# Refining a nanobody against a guanylate kinase-like protein

The target is a guanylate kinase-like domain-containing protein from Burkholderiales: MNRRLIYVVGPSGAGKDSVLSWLRQHTPLTAPVHWAKRTIDRPKVDLPNAEDHFPVDAETFERMVADGEFAMQWEANTHRYGIRSDELKHLSYPSWCVIVNGSRAHLPTAARAFSGLTVLHVTASTEVLRQRLVSRGREPEEAINARLMRTVPISIPAGSNLIEIINNSTLDDAGAELLKKLHYLNLLS

The starting nanobody is: EVQLLESGGGLVQPGGSLRLSCAASGFTLNIFDTSWVRQAPGKGPEWVSAISGFTGSTDYADSVKGRFTISRDNSKNTLYLQMNSLRAEDTAVYYCAKGAFSSSGAFDYRGQGTLVTVSS

Structure prediction before any mutation:
């Protein structure tokens, strides 16, 4: 019912944000694609390929919840995330798709609210994930290894579609594969 | 606060028709998916039909396909179920729900229900 709602998930180190940025750079501005902006209660990060989210403080986020502004909301990494309903309105237009940078934990709830959505799962091999996380230097190697050992295969909600991208090599390889799959599935022209 | 209020149930003979209504508040039908589910006496919940909020596309359980029609009036924020060619096995309490019905019978948000009895 909502096959053109593309819900993107992937573990840390898989390069989810980089793959999405690559896809956006290789999609014409005139294409019928809307890149849903997340509302997050944290400041913007001024770095290349960083997500261009809508930053709010915690009080403003709570007000937006109370006012019913979000179609989706979740909590992750000590922050609150929301997708405003207005960000999804392009789904009502013929042939438009909407791309949501989502959360694995919230996926079952999103799929109940928007049945038949398409899951875009960006992942990589365990060793590639470990190497990328260690090279970032943001957490101890022991914590990285423990987190990777807890990895569970993704469970796709009933009636949902799956696109899987394994980002083991270059960003260009992963991005080209994604673009090819989106065209093959008639999700992007 | 999400509220759903079903109406239009009643007693009807086999082969008859009824139209159920569901007045929704606290969310809009043109955004969120909505569904009809039913529960016959002594049985678990059964998904009946759903309509997409944004796209308006519909889906039906095989047991009702061709006989039942889901629709909505977004200006009234009201969901409908037109039930034709009713059979005794359609006897149940009918609920409208926000979101899709899971195969496990779990409901996130639903109304109090309206009873449909199909009997001679």
């Amino acid at each position: 019912m909502n096959r053109r709602l593309i819900y993107v998930v992937g573990p840390s180190g898989a390069g989810k944000d980089s793959v999405l940025s690559w896809l956006r750079q290789h999609t014409p501005l005139t294409a019928p694609v809307h890149w849903a902006k997340r509302t997050i209660d944290r400041p913007k990060v001024d770095l290349p390929n960083a997500e261009d989210h809508f930053p709010v403080d915690a009080e403003t986020f709570e007000r937006m919840v109370a006012d019913g502004e979000f179609a989706m909301q979740w909590e992750a990494n000590t922050h609150r995330y929301g997708i405003r309903s207005d960000e999804l309105k392009h789904l009502s237009y013929p042939s438009w798709c909407v791309i949501v940078n989502g959360s694995r934990a919230h996926l079952p709830t999103a799929a109940r609210a928007f049945s038949g959505l398409t899951v875009l799962h960006v992942t990589a091999s365990t060793e590639v994930l470990r190497q990328r996380l260690v090279s970032r230097g943001r957490e101890p190697e022991e914590a990285i290894n423990a987190r990777l050992m807890r990895t569970v295969p993704i469970s796709i909600p009933a009636g949902s579609n799956l696109i899987e991208i394994i980002n083991n090599s270059t960003l260009d390889d992963a991005g080209a594969e994604l673009l090819k799959k989106l065209h093959y599935l008639n999700l992007l022209s | 606060e999400v509220q759903l209020l079903e109406s239009g149930g009643g007693l009807v003979q086999p082969g008859g028709s009824l139209r159920l209504s569901c007045a929704a508040s606290g969310f809009t039908l043109n955004i969120f998916d909505t569904s009809w589910v039913r529960q016959a006496p002594g049985k678990g919940p059964e998904w009946v039909s759903a309509i997409s909020g944004f796209t308006g596309s519909t889906d039906y359980a095989d047991s009702v396909k061709g006989r039942f029609t889901i629709s909505r009036d977004n200006s009234k924020n009201t969901l409908y179920l037109q039930m034709n060619s009713l059979r005794a096995e359609d006897t149940a309490v009918y609920y409208c729900a926000k979101g899709a019905f899971s195969s496990s019978g779990a409901f996130d948000y639903r109304g109090q229900g309206t009873l449909v009895t199909v009997s001679s």

The site combines target helix residues (Ser85, Leu88, Lys89, Leu91, Ser92, Arg112, Ala113), Ala71 on a strand, and loop residues (Met1, Asn2, Phe70, Phe114, Ser115). Of the nanobody's binding loops, CDR1 lies along target residues 113 to 115, CDR2 spans the N-terminus and the Leu88 helix, and CDR3 meets Arg112.

Numbering runs sequentially along each chain, without an antibody scheme, and every substitution is in the nanobody. All structures and binding effects here are computed predictions, not laboratory measurements.

## 1. Position 31

Problem: What does valine in place of Ile31 do in CDR1?

Solution: It is predicted to improve binding, and this mutant becomes the working design. Both side chains rest against target Ser85, so the contacts leave the gain unexplained, though the shorter one may fit more easily.

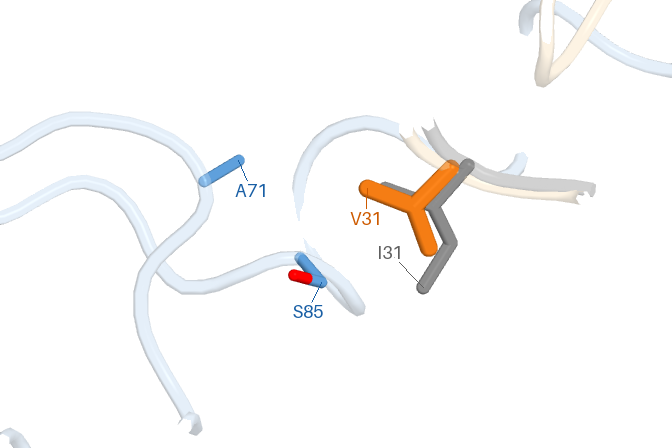
Valine in place of Ile31 beside target Ala71 and Ser85, with the old side chain gray, the new one orange and target residues blue. The close-ups each come from a single predicted structure, whose polar contacts are dashed; the text goes by what most predictions agree on, which may be fewer bonds.

## 2. Positions 52, 54 and 59

Problem: How does CDR2 fare with threonine in place of Ser52, arginine in place of Phe54 and glycine in place of Asp59?

Solution: The combination is predicted to be severely damaging. Previously, Ser52 hydrogen-bonds to target Asn2, Ser52 and Asp59 touch target Met1, and Phe54 nestles among target Leu88, Lys89, Leu91 and Phe114. The mutant cannot be placed reliably. Arginine's charge may suit that greasy patch poorly, but its effect is not isolated.

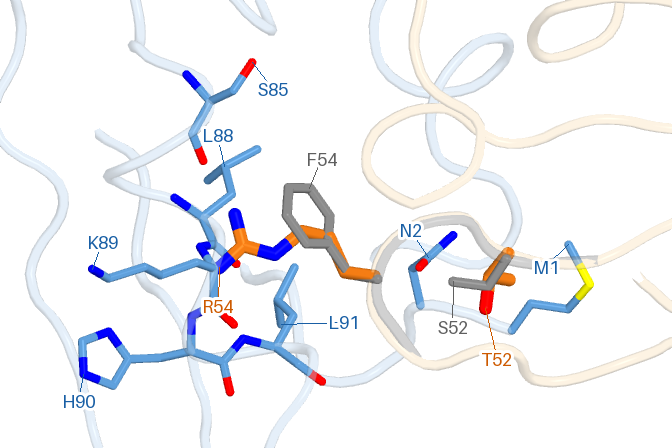
Arginine in place of Phe54 and threonine in place of Ser52, overlaid on the earlier pose near target Met1, Asn2, Leu88 and Leu91.

## 3. Position 100

Problem: What happens in CDR3 with glycine in place of Ala100?

Solution: This is predicted to boost binding greatly, and it joins the working design. Alanine's packing against target Arg112 disappears, while the hydrogen bond between the two backbones stays. Having no side chain, glycine may relieve crowding or allow a more comfortable loop shape.

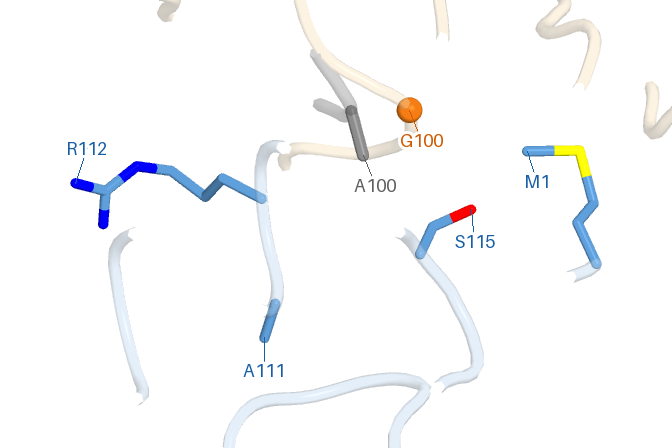
Glycine in place of Ala100, near target Arg112 and Ser115.

## 4. Position 106

Problem: Does glutamate in place of Ala106 make a difference?

Solution: The substitution is predicted to be neutral, so the working design keeps alanine. Neither residue makes lasting contact with the target, leaving the new charge without an evident partner there.

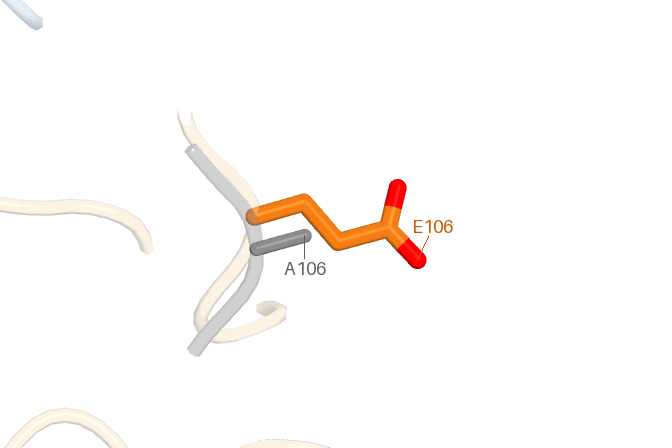
Glutamate in place of Ala106, with no target residue near enough to show.

## 5. Position 31

Problem: What about phenylalanine in place of Val31?

Solution: By the model, this mutant is less likely to bind, and valine stays. The ring still meets target Ser85. Elsewhere, nanobody Phe101 gains a backbone hydrogen bond with target Arg112, while nanobody Asp33 loses a hydrogen bond to target Ser115. The extra bulk may nudge CDR1 out of position.

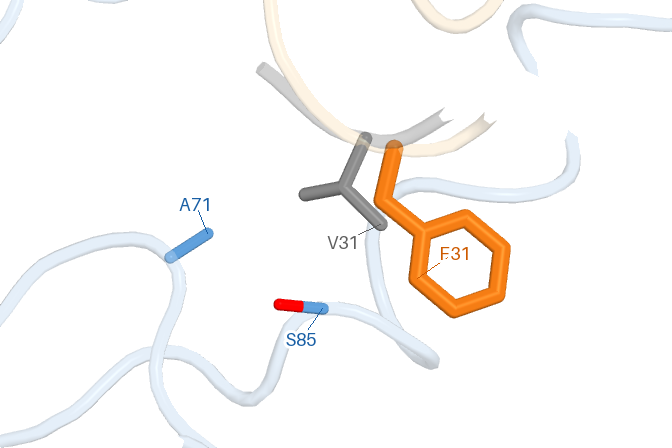
Phenylalanine in place of Val31, beside target Ala71 and Ser85.

## 6. Position 100

Problem: How does histidine in place of Gly100 affect binding?

Solution: It is predicted to be highly deleterious and is dropped. Histidine keeps the backbone bond to target Arg112 and adds contact with target Met1 and Ser115. As with alanine, extra packing accompanies a poorer result, suggesting that a side chain here costs more than it contributes.

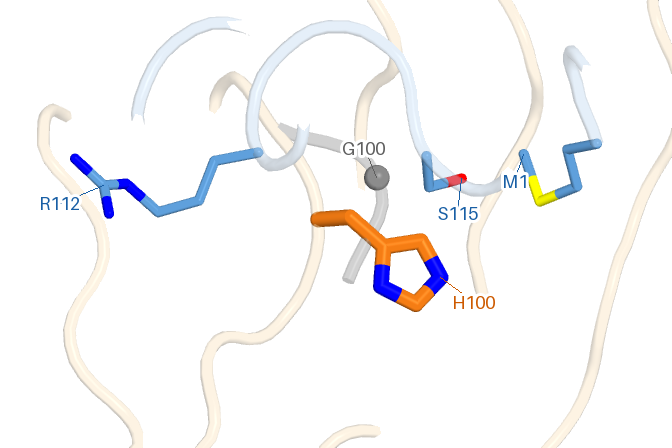
Histidine in place of Gly100, with target Met1, Arg112 and Ser115.

## 7. Positions 33, 54 and 99

Problem: What follows from glutamate in place of Asp33, tyrosine in place of Phe54 and asparagine in place of Gly99?

Solution: Together they are predicted to impair binding severely, and no dependable bound arrangement emerges. In the working design, Asp33 hydrogen-bonds to target Asn2, Ala113 and Ser115, Phe54 occupies the leucine patch, and Gly99 grazes target Arg112 and Ala113. Each replacement is larger and could disturb the fit, so none can be singled out.

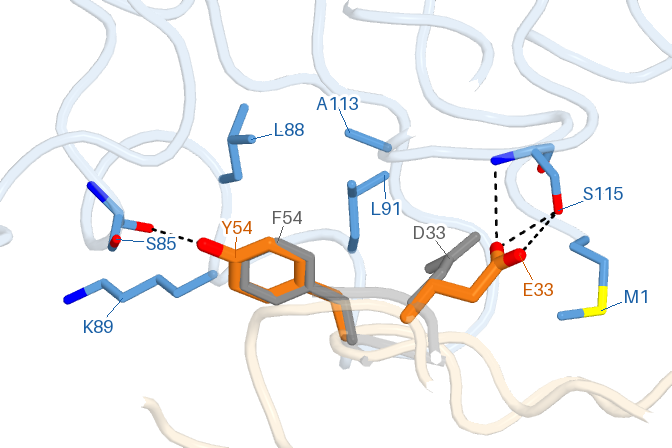
Tyrosine in place of Phe54 and glutamate in place of Asp33, near target Leu88, Leu91, Ala113 and Ser115.

## 8. Position 57

Problem: What does aspartate in place of Ser57 change?

Solution: It is predicted to be tolerated, with no clear gain, and is not adopted. Serine's hydrogen bond to the backbone of target Met1 gives way to packing against that residue, and nanobody Thr55 loses its own bond to the same backbone. The new contact may roughly offset those losses.

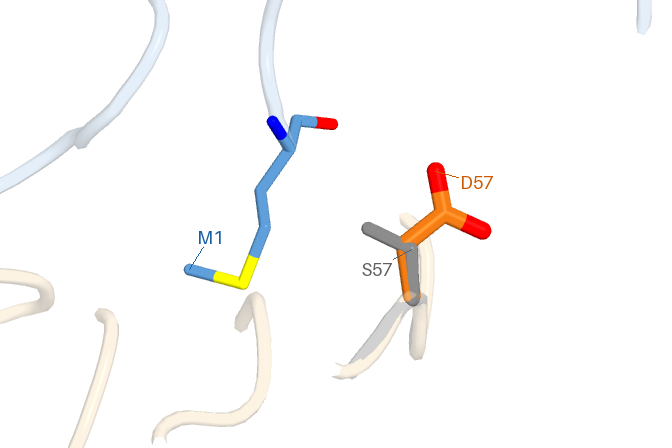
Aspartate in place of Ser57, next to target Met1.

## 9. Positions 30, 100 and 103

Problem: How do serine in place of Asn30, alanine in place of Gly100 and proline in place of Ser103 fare together?

Solution: The model makes this mutant far less likely to bind. Positions 30 and 103 have no persistent target contact before or after, and position 100 keeps its backbone bond to target Arg112. Alanine is the likeliest cause, since it reverses the gain of mutant 3, although the others may contribute.

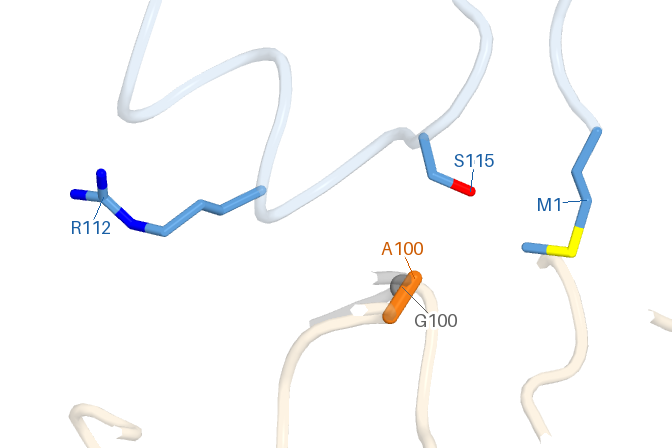
Alanine in place of Gly100, near target Met1, Arg112 and Ser115.

## 10. Positions 33, 55 and 58

Problem: What comes of glycine in place of Asp33, asparagine in place of Thr55 and serine in place of Thr58?

Solution: The set is predicted to be very damaging, and the mutant's position on the target is uncertain. Beforehand, Thr55 bonds to the backbone of target Met1, which Thr58 only brushes. Glycine removes the carboxylate from Asp33's hydrogen-bond network, a plausible cause that cannot be separated from the other two changes.

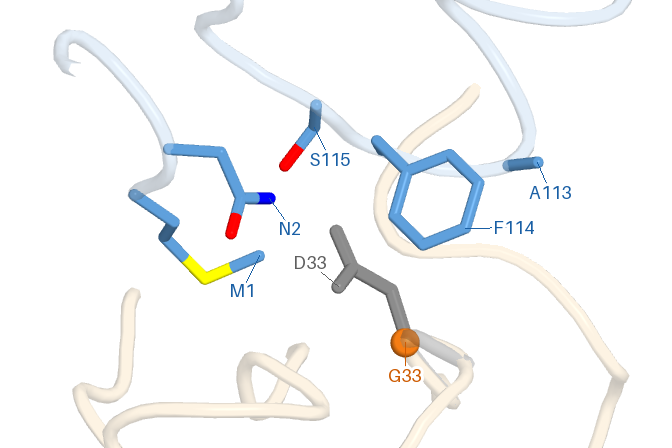
Glycine in place of Asp33, superimposed on the earlier pose beside target Asn2, Ala113, Phe114 and Ser115.

## 11. Position 54

Problem: What is the effect of leucine in place of Phe54?

Solution: The effect is predicted to be neutral, and phenylalanine stays. Leucine holds on to target Leu88, Leu91 and Phe114, loses Lys89 and adds a backbone hydrogen bond with Ser92. Nanobody Val31 and Thr55 pick up target Phe114 and Leu91 respectively, and nanobody Asp108 gains a salt bridge to target Arg112. Hydrophobic character seems to matter more here than an aromatic ring.

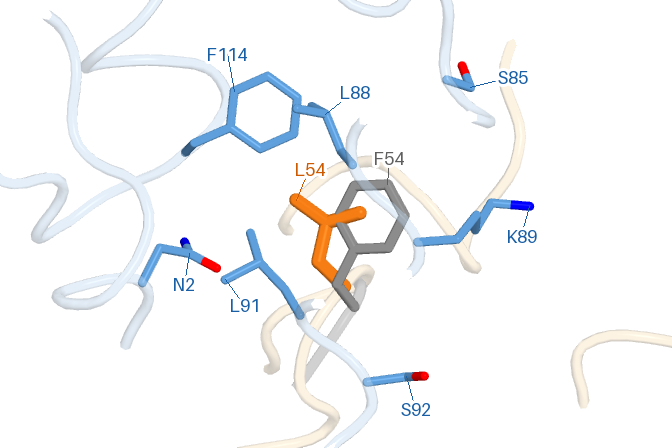
Leucine in place of Phe54, among target Leu88, Lys89, Leu91, Ser92 and Phe114.

## 12. Positions 28, 57 and 106

Problem: What happens with serine in place of Thr28, aspartate in place of Ser57 and glutamate in place of Ala106?

Solution: The trio is predicted to be beneficial, and all three enter the working design. Asp57 again packs against target Met1, whose backbone loses its bonds from nanobody positions 55 and 57. Positions 28 and 106 form no stable target contact either way. Both acidic substitutions are neutral alone and Ser28 is untested alone, so the source of the gain is unclear.

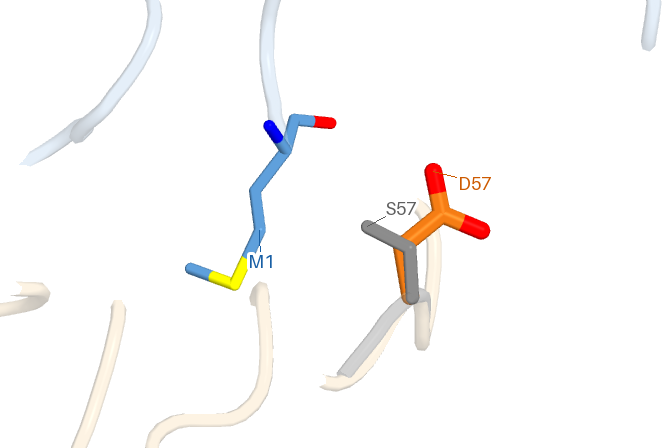
Aspartate in place of Ser57, shown with target Met1.

## 13. Position 32

Problem: How does CDR1 respond to isoleucine in place of Phe32?

Solution: Isoleucine is predicted to diminish binding and is not kept. It retains contact with target Ala113 and Phe114 but loses Ala71. The longer, flat ring probably bridges this nonpolar surface better than a branched side chain does.

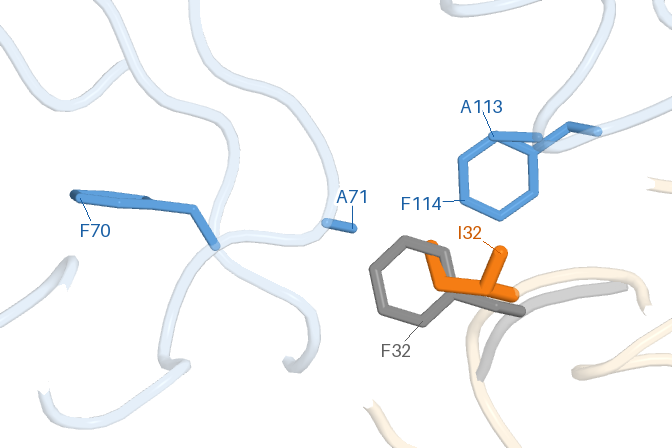
Isoleucine in place of Phe32, near target Phe70, Ala71, Ala113 and Phe114.

## 14. Position 57

Problem: What does tyrosine in place of Asp57 do?

Solution: It is predicted to be strongly deleterious, so aspartate remains. Tyrosine also lies against target Met1, and nanobody Thr55 even recovers its bond to that backbone, so the contacts do not explain the drop. Since uncharged serine does about as well as aspartate in mutant 8, bulk is a likelier cause than lost charge alone.

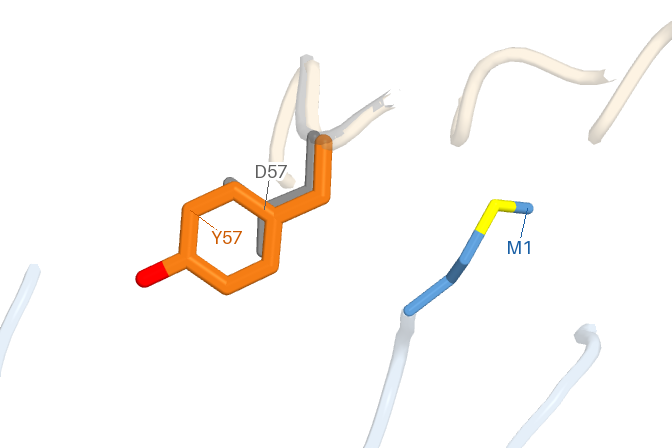
Tyrosine in place of Asp57, beside target Met1.

## 15. Positions 55, 57 and 100

Problem: What results from valine in place of Thr55, methionine in place of Asp57 and threonine in place of Gly100?

Solution: This mutant is much less likely to bind, by the model. Position 55 still only skims the target, Met57 keeps contact with target Met1, and Thr100 adds packing to its backbone bond with target Arg112. Nanobody Phe54 gains target Ser92, but Ser52 loses its bond to target Asn2 and Asp59 leaves target Met1. Losing glycine fits the earlier pattern, though the blame may be shared.

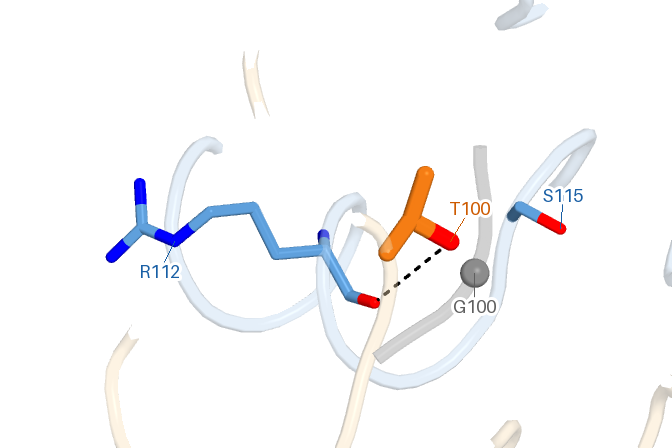
Threonine in place of Gly100, with target Arg112 and Ser115.

## 16. Position 52

Problem: How does glutamine in place of Ser52 fare?

Solution: It is predicted to impair binding sharply, and serine stays. Glutamine still touches target Met1 but trades the hydrogen bond to target Asn2 for one to the Met1 backbone. Nanobody Ala50 and Asp57 lose target Met1 and Asp33 loses target Phe114, while Phe54 gains target Ser92. The longer side chain may pry its neighbors away.

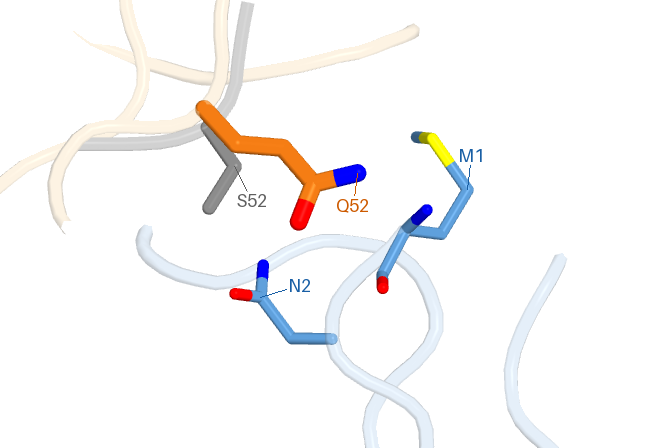
Glutamine in place of Ser52, near target Met1 and Asn2.

## 17. Position 32

Problem: What about valine in place of Phe32?

Solution: Valine is predicted to be highly damaging, leaving the working design unchanged. Where the ring contacts target Ala71, Ala113 and Phe114, valine makes only glancing contact with Ala113. Taken with isoleucine, this suggests that the penalty grows as the side chain shrinks.

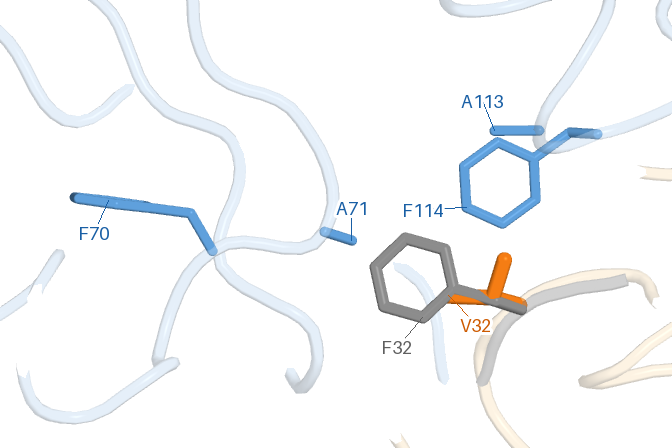
Valine in place of Phe32, near target Phe70, Ala71, Ala113 and Phe114.

## What this target wants

The best design is mutant 12, which carries Ser28, Val31, Asp57, Gly100 and Glu106. Its interface is confidently modelled, and it is predicted to be far more likely to bind than the starting nanobody.

Its sequence is: EVQLLESGGGLVQPGGSLRLSCAASGFSLNVFDTSWVRQAPGKGPEWVSAISGFTGDTDYADSVKGRFTISRDNSKNTLYLQMNSLRAEDTAVYYCAKGGFSSSGEFDYRGQGTLVTVSS

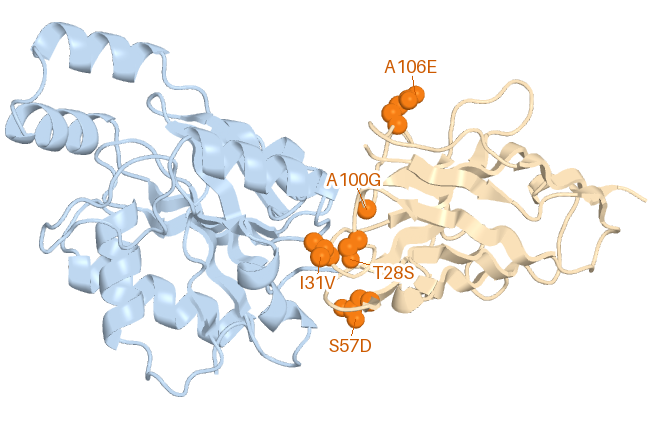
The final complex, with the target pale blue, the nanobody pale orange and side chains that differ from the start as orange spheres.

The predictions favor two hydrophobic anchors: Phe32 across target Ala71, Ala113 and Phe114, and phenylalanine or leucine at position 54 against target Leu88, Leu91 and Phe114. They prefer compact valine at 31 and, strongly, glycine at 100, whose backbone bonds to target Arg112.

Polar contacts come from Asp33, bonded to target Asn2, Ala113 and Ser115, from small Ser52, bonded to target Asn2, and from Asp108, paired with target Arg112. Asp33 is only changed alongside other residues and Asp108 never is, so their importance is inferred. Nanobody Ala50, Ser52, Asp57 and Asp59 surround target Met1, with serine also acceptable at 57.

The predictions argue against bulk at 31, 52 and 57, smaller side chains at 32, and every side chain tried at 100. On this surface, an added contact often counts for less than a residue of the right size.